# Residue replacements in a nanobody against Buchnera YbeY

The target is the rRNA maturation RNase YbeY from Buchnera aphidicola.

Target sequence: MNLQLDLQIHTKILNNYIPIKKFFVKWISYIFRKKKNIFITIQIVKKSKIKKLNFLYRKIYKPTNILSFSYKNIIHYNYNYIGDLVICHEIVNREACKKKISLESYWASISIHGALHLLGYRHDNNSEFKKMRDIENKSLSKLGYIDFYL

The site spans several strands, a tyrosine-rich loop and part of a helix. The binder is a 125-residue nanobody that meets it through all three CDR loops and some framework residues.

Starting binder: QVQLVESGGGSVQAGGSLRLSCAASGQTSNIIIMGWFRQAPGKEREGVAALFPSFGVTYYADSVKGRFTVSLDNAKNTVYLQMNSLKPEDTALYYCAALARPLLGSPSYEPKYYWGQGTQVTVSA

A model of the two together, with the target as the first chain:
Amino acid sequence: MNLQLDLQIHTKILNNYIPIKKFFVKWISYIFRKKKNIFITIQIVKKSKIKKLNFLYRKIYKPTNILSFSYKNIIHYNYNYIGDLVICHEIVNREACKKKISLESYWASISIHGALHLLGYRHDNNSEFKKMRDIENKSLSKLGYIDFYL
Amino acid sequence: QVQLVESGGGSVQAGGSLRLSCAASGQTSNIIIMGWFRQAPGKEREGVAALFPSFGVTYYADSVKGRFTVSLDNAKNTVYLQMNSLKPEDTALYYCAALARPLLGSPSYEPKYYWGQGTQVTVSA
Repeated sequence: MNLQLDLQIHTKILNNYIPIKKFFVKWISYIFRKKKNIFITIQIVKKSKIKKLNFLYRKIYKPTNILSFSYKNIIHYNYNYIGDLVICHEIVNREACKKKISLESYWASISIHGALHLLGYRHDNNSEFKKMRDIENKSLSKLGYIDFYL
Repeated sequence: QVQLVESGGGSVQAGGSLRLSCAASGQTSNIIIMGWFRQAPGKEREGVAALFPSFGVTYYADSVKGRFTVSLDNAKNTVYLQMNSLKPEDTALYYCAALARPLLGSPSYEPKYYWGQGTQVTVSA
């Protein structure tokens, strides 16, 4: 399994925690462990940017913690560009604080959630929701994050 | 939008070399992949070589490995294809292509390919 991860920081807000690339690689490699030649971009953006994206593509008039954009028709040679995760660090950090969850554990959960969406998992009904949540909890436990359950 | 302008095609004898250039302009910061495709008469378009600018990774079709080299000049937003040890079967119309994220406000957040007009490469026996 070969994961290429591009971490792009599109914010100048420096007094707010952002995990370093190796943490994202750890979290996302587990989800894609059975895949080969995977390419993923993570964009860290400010609240105003993710609010615009959430409105344009989800029709929801508020900011959100993460958006997943899965790409189709990007299969050439033997590489596979899966898509983009767009994360608002300000919102993730605030949510971790409100939930009294460590920053590392909460960022892991958000990143795993986004990665499962890139794999095609959905939560449009109760069966899909439970399956996705079970995978998320198992993944967090396997990676050593045991301070909360989803 | 991304615009691509190719140059460098022509005719050579088998065993010769050519260097193709493709200058990109417009929203080039949104480019995910740049590369070269080719289409020979009566055949489907096939990928030849590609690079991911942000990752610094290159890929080659098996038929051209060891003979072709793709490279990028970031300052000029120009991708090159150095073609060495050319064979008659390399004869094709060569297209520069870029896969780019859409502009903000596009109807979907789906990357789109942008294509050059193509440049002819002819390799005689």

Numbering is sequential along each chain, not by an antibody scheme. All structures and binding changes are computed, with nothing measured in the lab. Each round alters the running best and is compared with it; replaced residues always belong to the binder.

## Round 1: Leu103 to Glu

Leu103, in CDR3, only grazes target Tyr57. With its replacement by Glu, predicted binding worsens. Glu grazes the same residue, so local contacts do not explain the decline, and Leu stays.

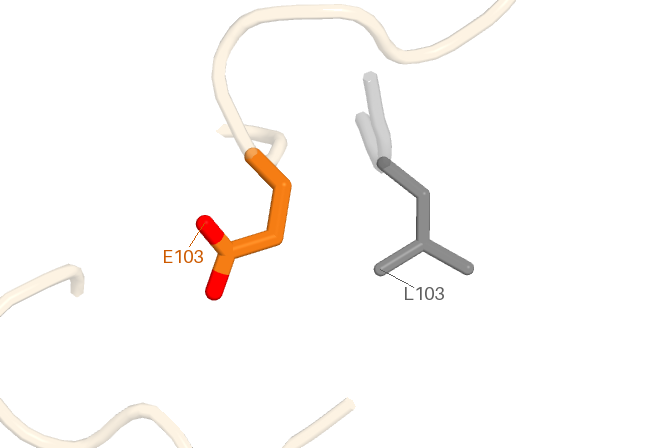
Leu103 to Glu, with the old side chain gray and the new one orange; target residues, blue in the close-ups, are too distant to appear here. In every panel, a dashed line is a polar contact in that particular model; the text counts only contacts that most of the models share.

## Round 2: Pro111 to Phe

Pro111, in CDR3, rests against target Tyr71. Provided Phe is present instead, the binder's predicted hold loosens sharply. Phe cannot be placed reliably, so any explanation is tentative, but proline's rigid ring may help shape the loop. Pro is retained.

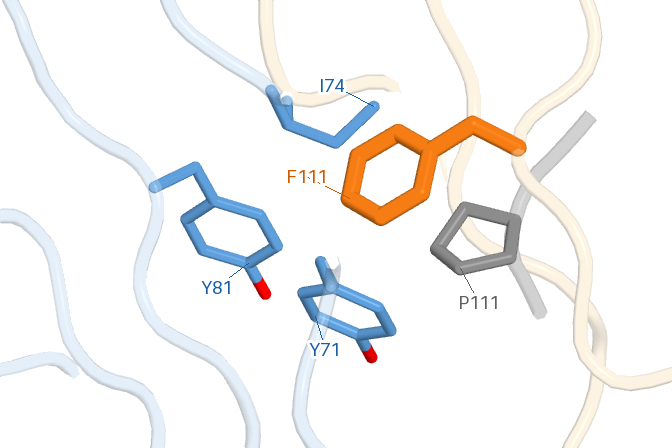
Pro111 to Phe, with target Tyr71, Ile74 and Tyr81.

## Round 3: Phe55 to Asn

Phe55, in CDR2, lies against target Gln4, Leu5, Asp6, Phe39 and Tyr81. Replacing it with Asn leaves the modelled complex about as stable as before. Asn merely brushes target Asp6 and Lys21, while binder Tyr59 gains a hydrogen bond to target Gln4, which may compensate. The running best keeps Phe.

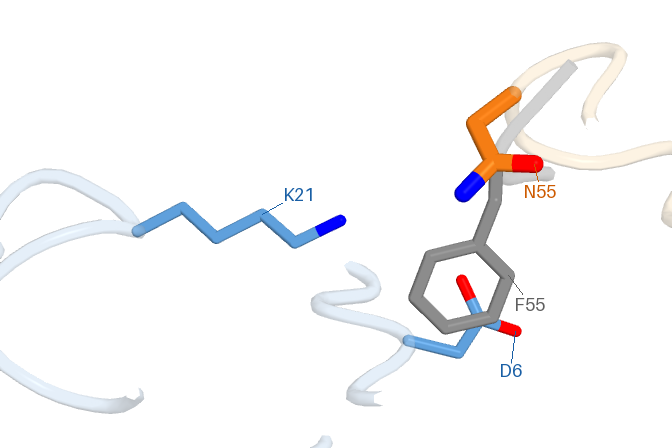
Phe55 to Asn, with the old binder laid onto the new pose near target Asp6 and Lys21.

## Round 4: Leu104 to Phe and Glu110 to Gly

In CDR3, Leu104 contacts target Leu56, and Glu110 hydrogen-bonds to the backbone of target Lys72. If Phe104 and Gly110 are introduced together, binding is predicted to weaken. Phe lies against target Lys49 and Leu53, Gly loses the backbone bond, and binder Tyr109 loses its bond to target Gln43. Either replacement could be responsible, and neither is kept.

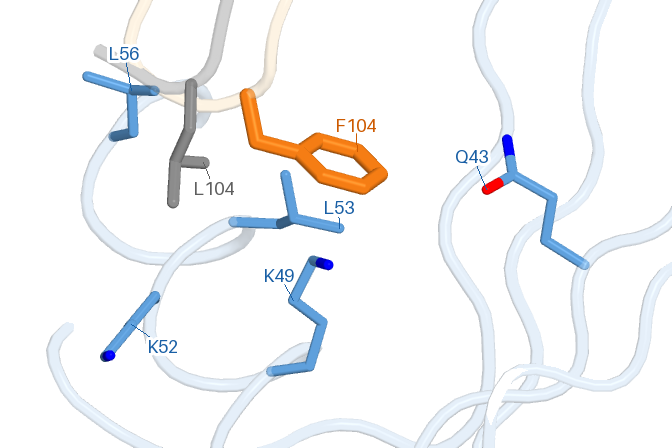
Leu104 to Phe, with target Gln43, Lys49, Lys52, Leu53 and Leu56.

## Round 5: Val57 to Ile

The binder is altered by replacing Val57, a CDR2 residue touching target Phe39, with Ile. Its predicted grip is thereby loosened. Ile meets target Gln4 instead, and binder Phe52 loses target Tyr81, suggesting that the extra bulk disturbs nearby packing. Val remains.

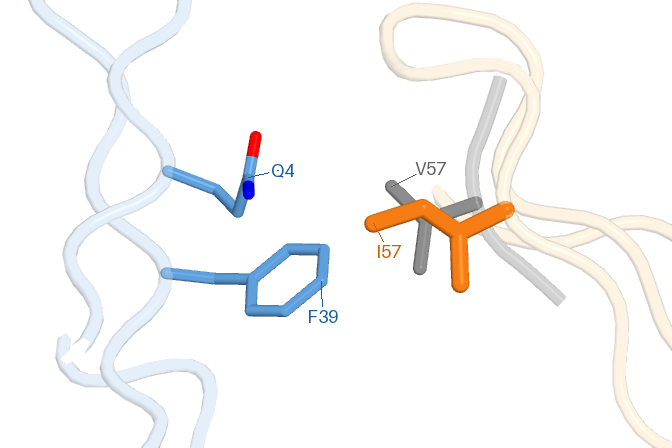
Val57 to Ile, with target Gln4 and Phe39.

## Round 6: Phe52 to Met and Phe55 to Leu

This round evaluates Met52 and Leu55 together in CDR2. Phe52 contacts target Phe39, Tyr79 and Tyr81, while Phe55 covers target Gln4 to Asp6, Phe39 and Tyr81. The result is a tighter predicted binder than the running best, and both replacements are carried forward.

Met retains target Phe39 and Leu retains Asp6. Binder Ile32, Ile33 and Leu99 gain contacts with target Phe39, His76 and Tyr81, respectively. Smaller side chains may let neighbors settle onto this aromatic surface, though the round cannot apportion credit.

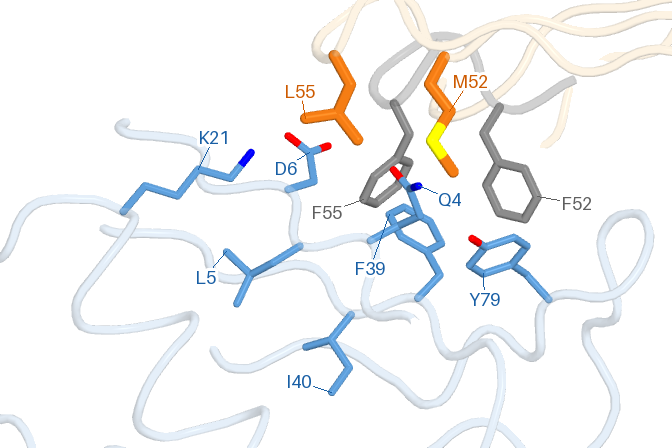
Phe52 to Met and Phe55 to Leu, with target residues including Gln4, Asp6, Phe39 and Tyr79.

## Round 7: Ser108 to Asp

Ser108, in CDR3, makes slight contact with target Tyr57. When Asp takes its place, computed binding worsens. Asp finds no lasting partner, and binder Leu99 loses target Ile74 and Tyr81. An unpaired charge may unsettle the loop, and Ser is kept.

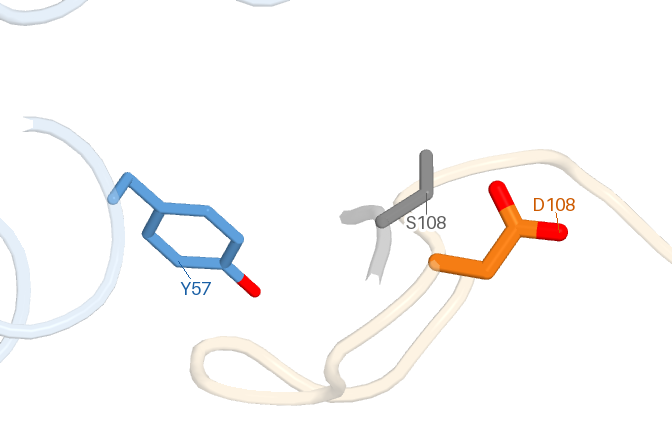
Ser108 to Asp, with target Tyr57.

## Round 8: Tyr109 to Leu

Tyr109, in CDR3, hydrogen-bonds to target Gln43 and nestles against Leu53, Tyr57 and Phe69. With Leu present instead, the hold on the target is expected to loosen. Leu still reaches target Tyr57 and Phe69 but cannot supply the hydrogen bond. This partly polar surface appears to suit a ring bearing a hydroxyl, so Tyr stays.

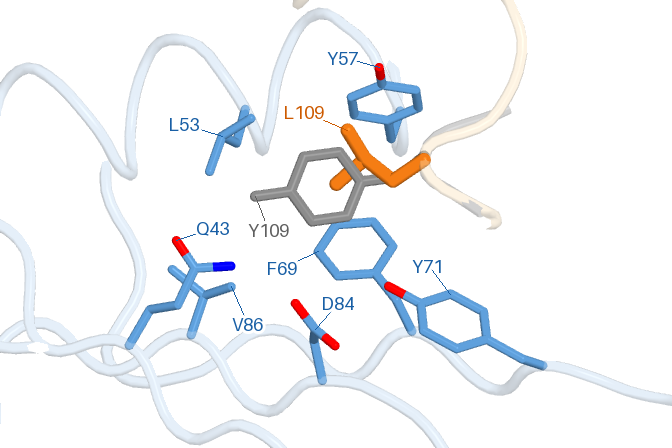
Tyr109 to Leu, with target residues including Gln43, Leu53, Tyr57 and Phe69.

## Round 9: Ser54 to Arg

Ser54, in CDR2, hydrogen-bonds to target Asp6. Replacing it with Arg stabilizes the modelled complex, and this design becomes the running best. Arg forms a salt bridge with target Asp6, lies along Asp6 and Gln8, and hydrogen-bonds to the Leu7 backbone. Its long side chain and broad guanidinium group probably let it engage the acid and the strand backbone at once.

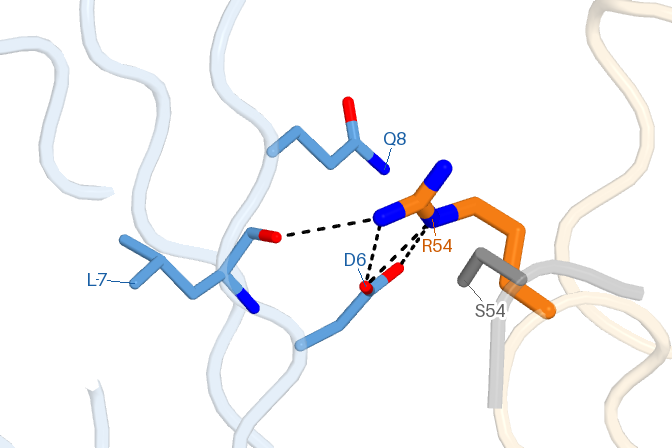
Ser54 to Arg, with target Asp6, Leu7 and Gln8.

## Round 10: Leu99 to Met

Leu99, in CDR3, sits against target Ile74 and Tyr81. If Met is introduced, predicted binding improves, and the replacement is adopted. Met keeps both contacts and adds target His76, plausibly because its unbranched chain reaches farther. Binder Ile33 and Phe37 also gain packing on target Tyr77, although the backbones of binder Val48 and Ala49 lose their hydrogen bonds to it.

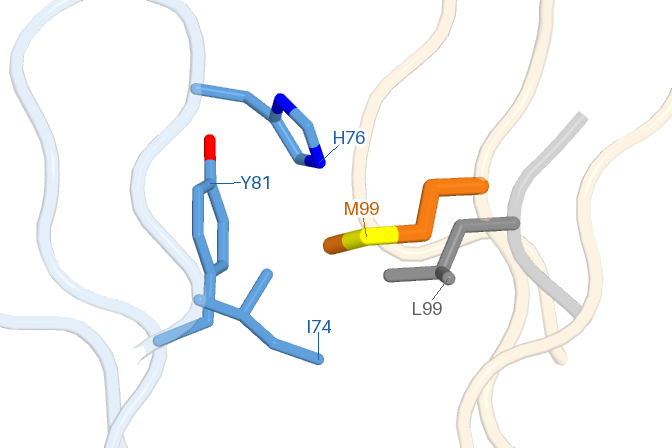
Leu99 to Met, with target Ile74, His76 and Tyr81.

## Round 11: Pro102 to Lys

CDR3 is altered by replacing Pro102, which skims target Tyr71, with Lys. The computed grip loosens. Lys makes no persistent target contact, so the cost may lie in losing proline's restraint on the loop. Pro is retained.

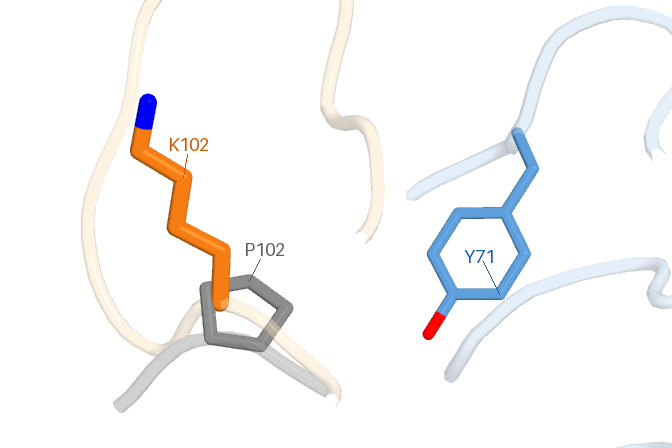
Pro102 to Lys, with target Tyr71.

## Round 12: Arg54 to Lys

Lys is evaluated in place of Arg54, which engages target Asp6, Gln8 and the Leu7 backbone. The result is a far looser predicted binder than the running best. Lys preserves the salt bridge to target Asp6 but loses Gln8 and the backbone bond. Positive charge alone seems insufficient, and Arg stays.

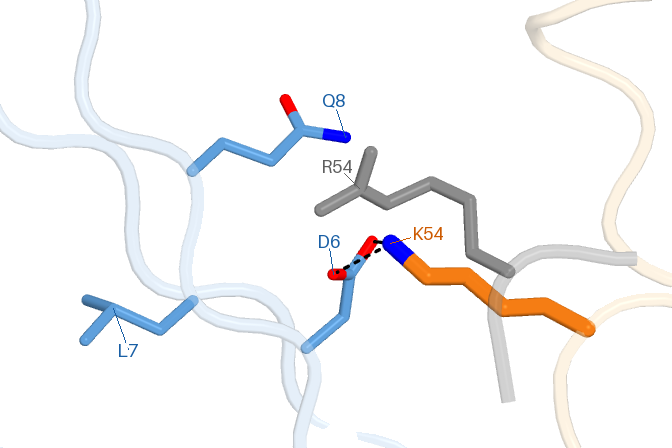
Arg54 to Lys, with target Asp6, Leu7 and Gln8.

## Round 13: Met52 to Leu

In the running best, Met52 contacts target Gln4, Phe39 and Tyr79. With Leu in its place, predicted binding worsens. Leu touches only target Phe39. Methionine's flexible chain may fit this space better than branched Leu or the original Phe, and Met is kept.

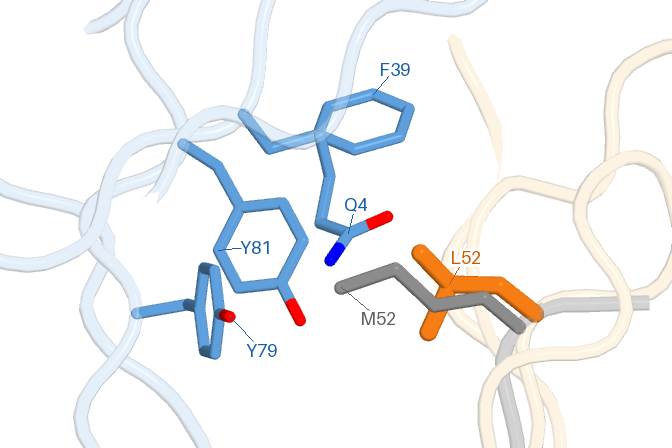
Met52 to Leu, with target Gln4, Phe39, Tyr79 and Tyr81.

## Round 14: Leu55 to Tyr

Leu55 now lies against target Gln4, Leu5, Asp6 and Phe39. Provided Tyr replaces it, the modelled hold loosens greatly. Tyr misses target Leu5, binder Arg54 loses its packing on target Asp6, and binder Ile32 and Ile33 lose target Tyr81. The larger side chain may displace its neighbors, and Leu remains.

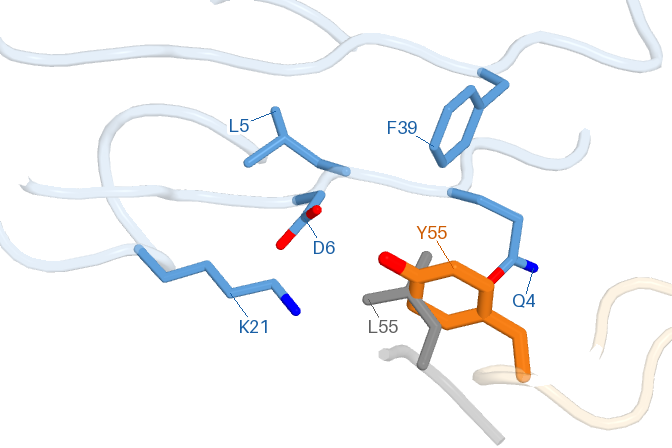
Leu55 to Tyr, with target Gln4, Leu5, Asp6, Lys21 and Phe39.

## Round 15: Leu55 to Phe

Returning Leu55, with those same contacts, to the original Phe destabilizes the predicted complex. Phe keeps them all and adds target Tyr81, but binder Ile32, Ile33 and Met52 lose target Phe39, Tyr81 and Gln4, respectively. As with Tyr, the ring may crowd its neighbors, consistent with small Asn being tolerated earlier. This comparison isolates an advantage for Leu in the current background, and Leu stays.

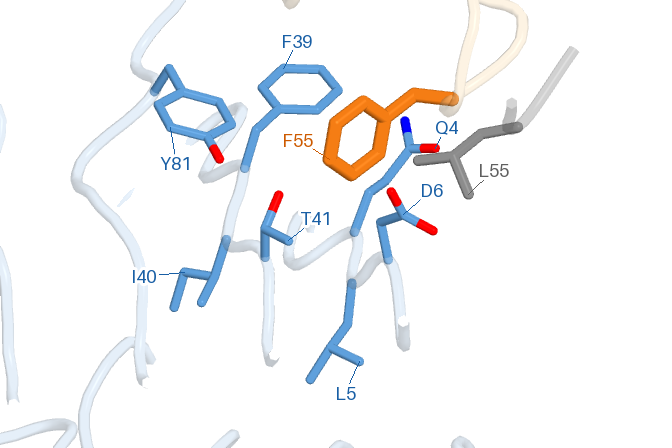
Leu55 to Phe, with target residues including Gln4, Asp6, Phe39 and Tyr81.

## Round 16: Arg54 to Leu

Arg54 pairs with target Asp6 and also reaches Gln8 and the Leu7 backbone. If Leu is introduced, binding is predicted to weaken severely. Leu rests against target Asp6 with neither salt bridge nor hydrogen bond. Together with the Ser and Lys results, this suggests that the guanidinium group matters, and Arg is retained.

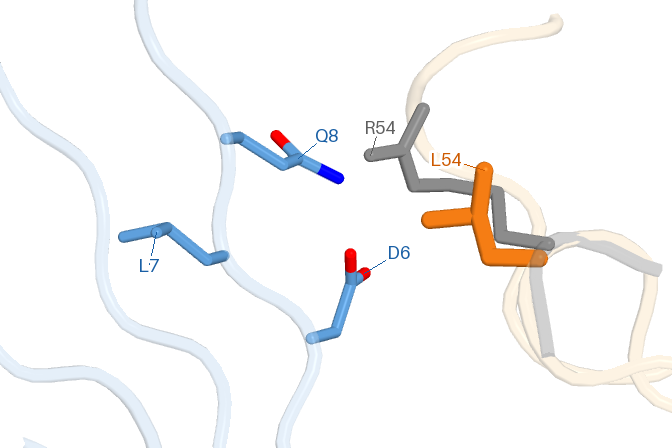
Arg54 to Leu, with target Asp6, Leu7 and Gln8.

## Round 17: Tyr59 to Pro

The binder is altered by replacing Tyr59, a CDR2 residue against target Tyr77 and Asn78, with Pro. Its predicted grip stays about the same. Pro contacts target Tyr77 and Tyr79, perhaps an even trade, although binder Tyr109 loses its bond to target Gln43. The running best keeps Tyr.

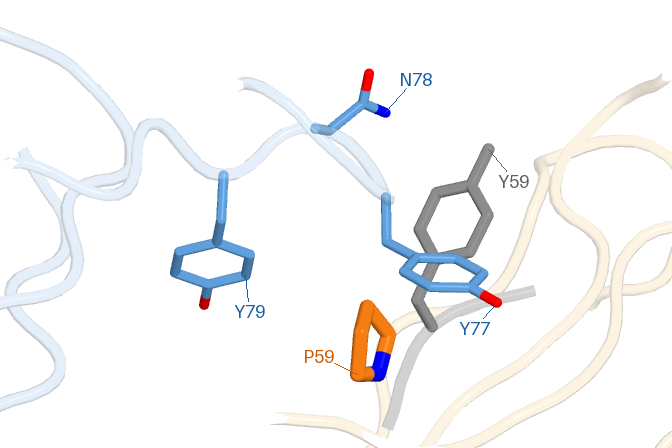
Tyr59 to Pro, with target Tyr77, Asn78 and Tyr79.

## The final design

The best design overall, from round 10, carries Phe52 to Met, Ser54 to Arg, Phe55 to Leu and Leu99 to Met. It is predicted to bind far better than the start, with a confidently modelled interface.

Final binder: QVQLVESGGGSVQAGGSLRLSCAASGQTSNIIIMGWFRQAPGKEREGVAALMPRLGVTYYADSVKGRFTVSLDNAKNTVYLQMNSLKPEDTALYYCAAMARPLLGSPSYEPKYYWGQGTQVTVSA

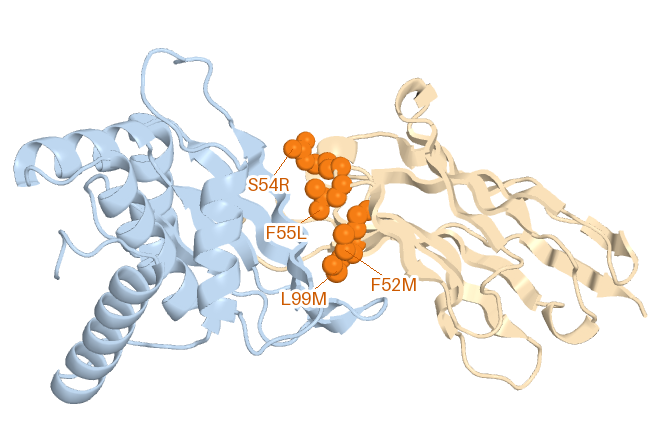
The final complex, with the target pale blue, the binder pale orange and side chains that differ from the start as orange spheres.

## What the target favors

In CDR2, the predictions favor Arg54 against target Asp6, Leu7 and Gln8, flanked by flexible Met52 and aliphatic Leu55 over target Gln4 and Phe39. In CDR3, they favor Met99 against target Ile74, His76 and Tyr81, and Tyr109 for combining aromatic packing on target Tyr57 and Phe69 with polar bonds to Gln43 and Asp84. Binder Ile32, Ile33 and Arg101 also carry modelled contacts but are untested, while position 59 tolerates Pro.

The predictions disfavor Lys or Leu at binder position 54, aromatic rings at 55, Leu at 52 or 109, Ile at 57, and Phe104 combined with Gly110. They also favor keeping Pro111 and avoiding the charges tried at 102, 103 and 108, none of which finds a partner on the target.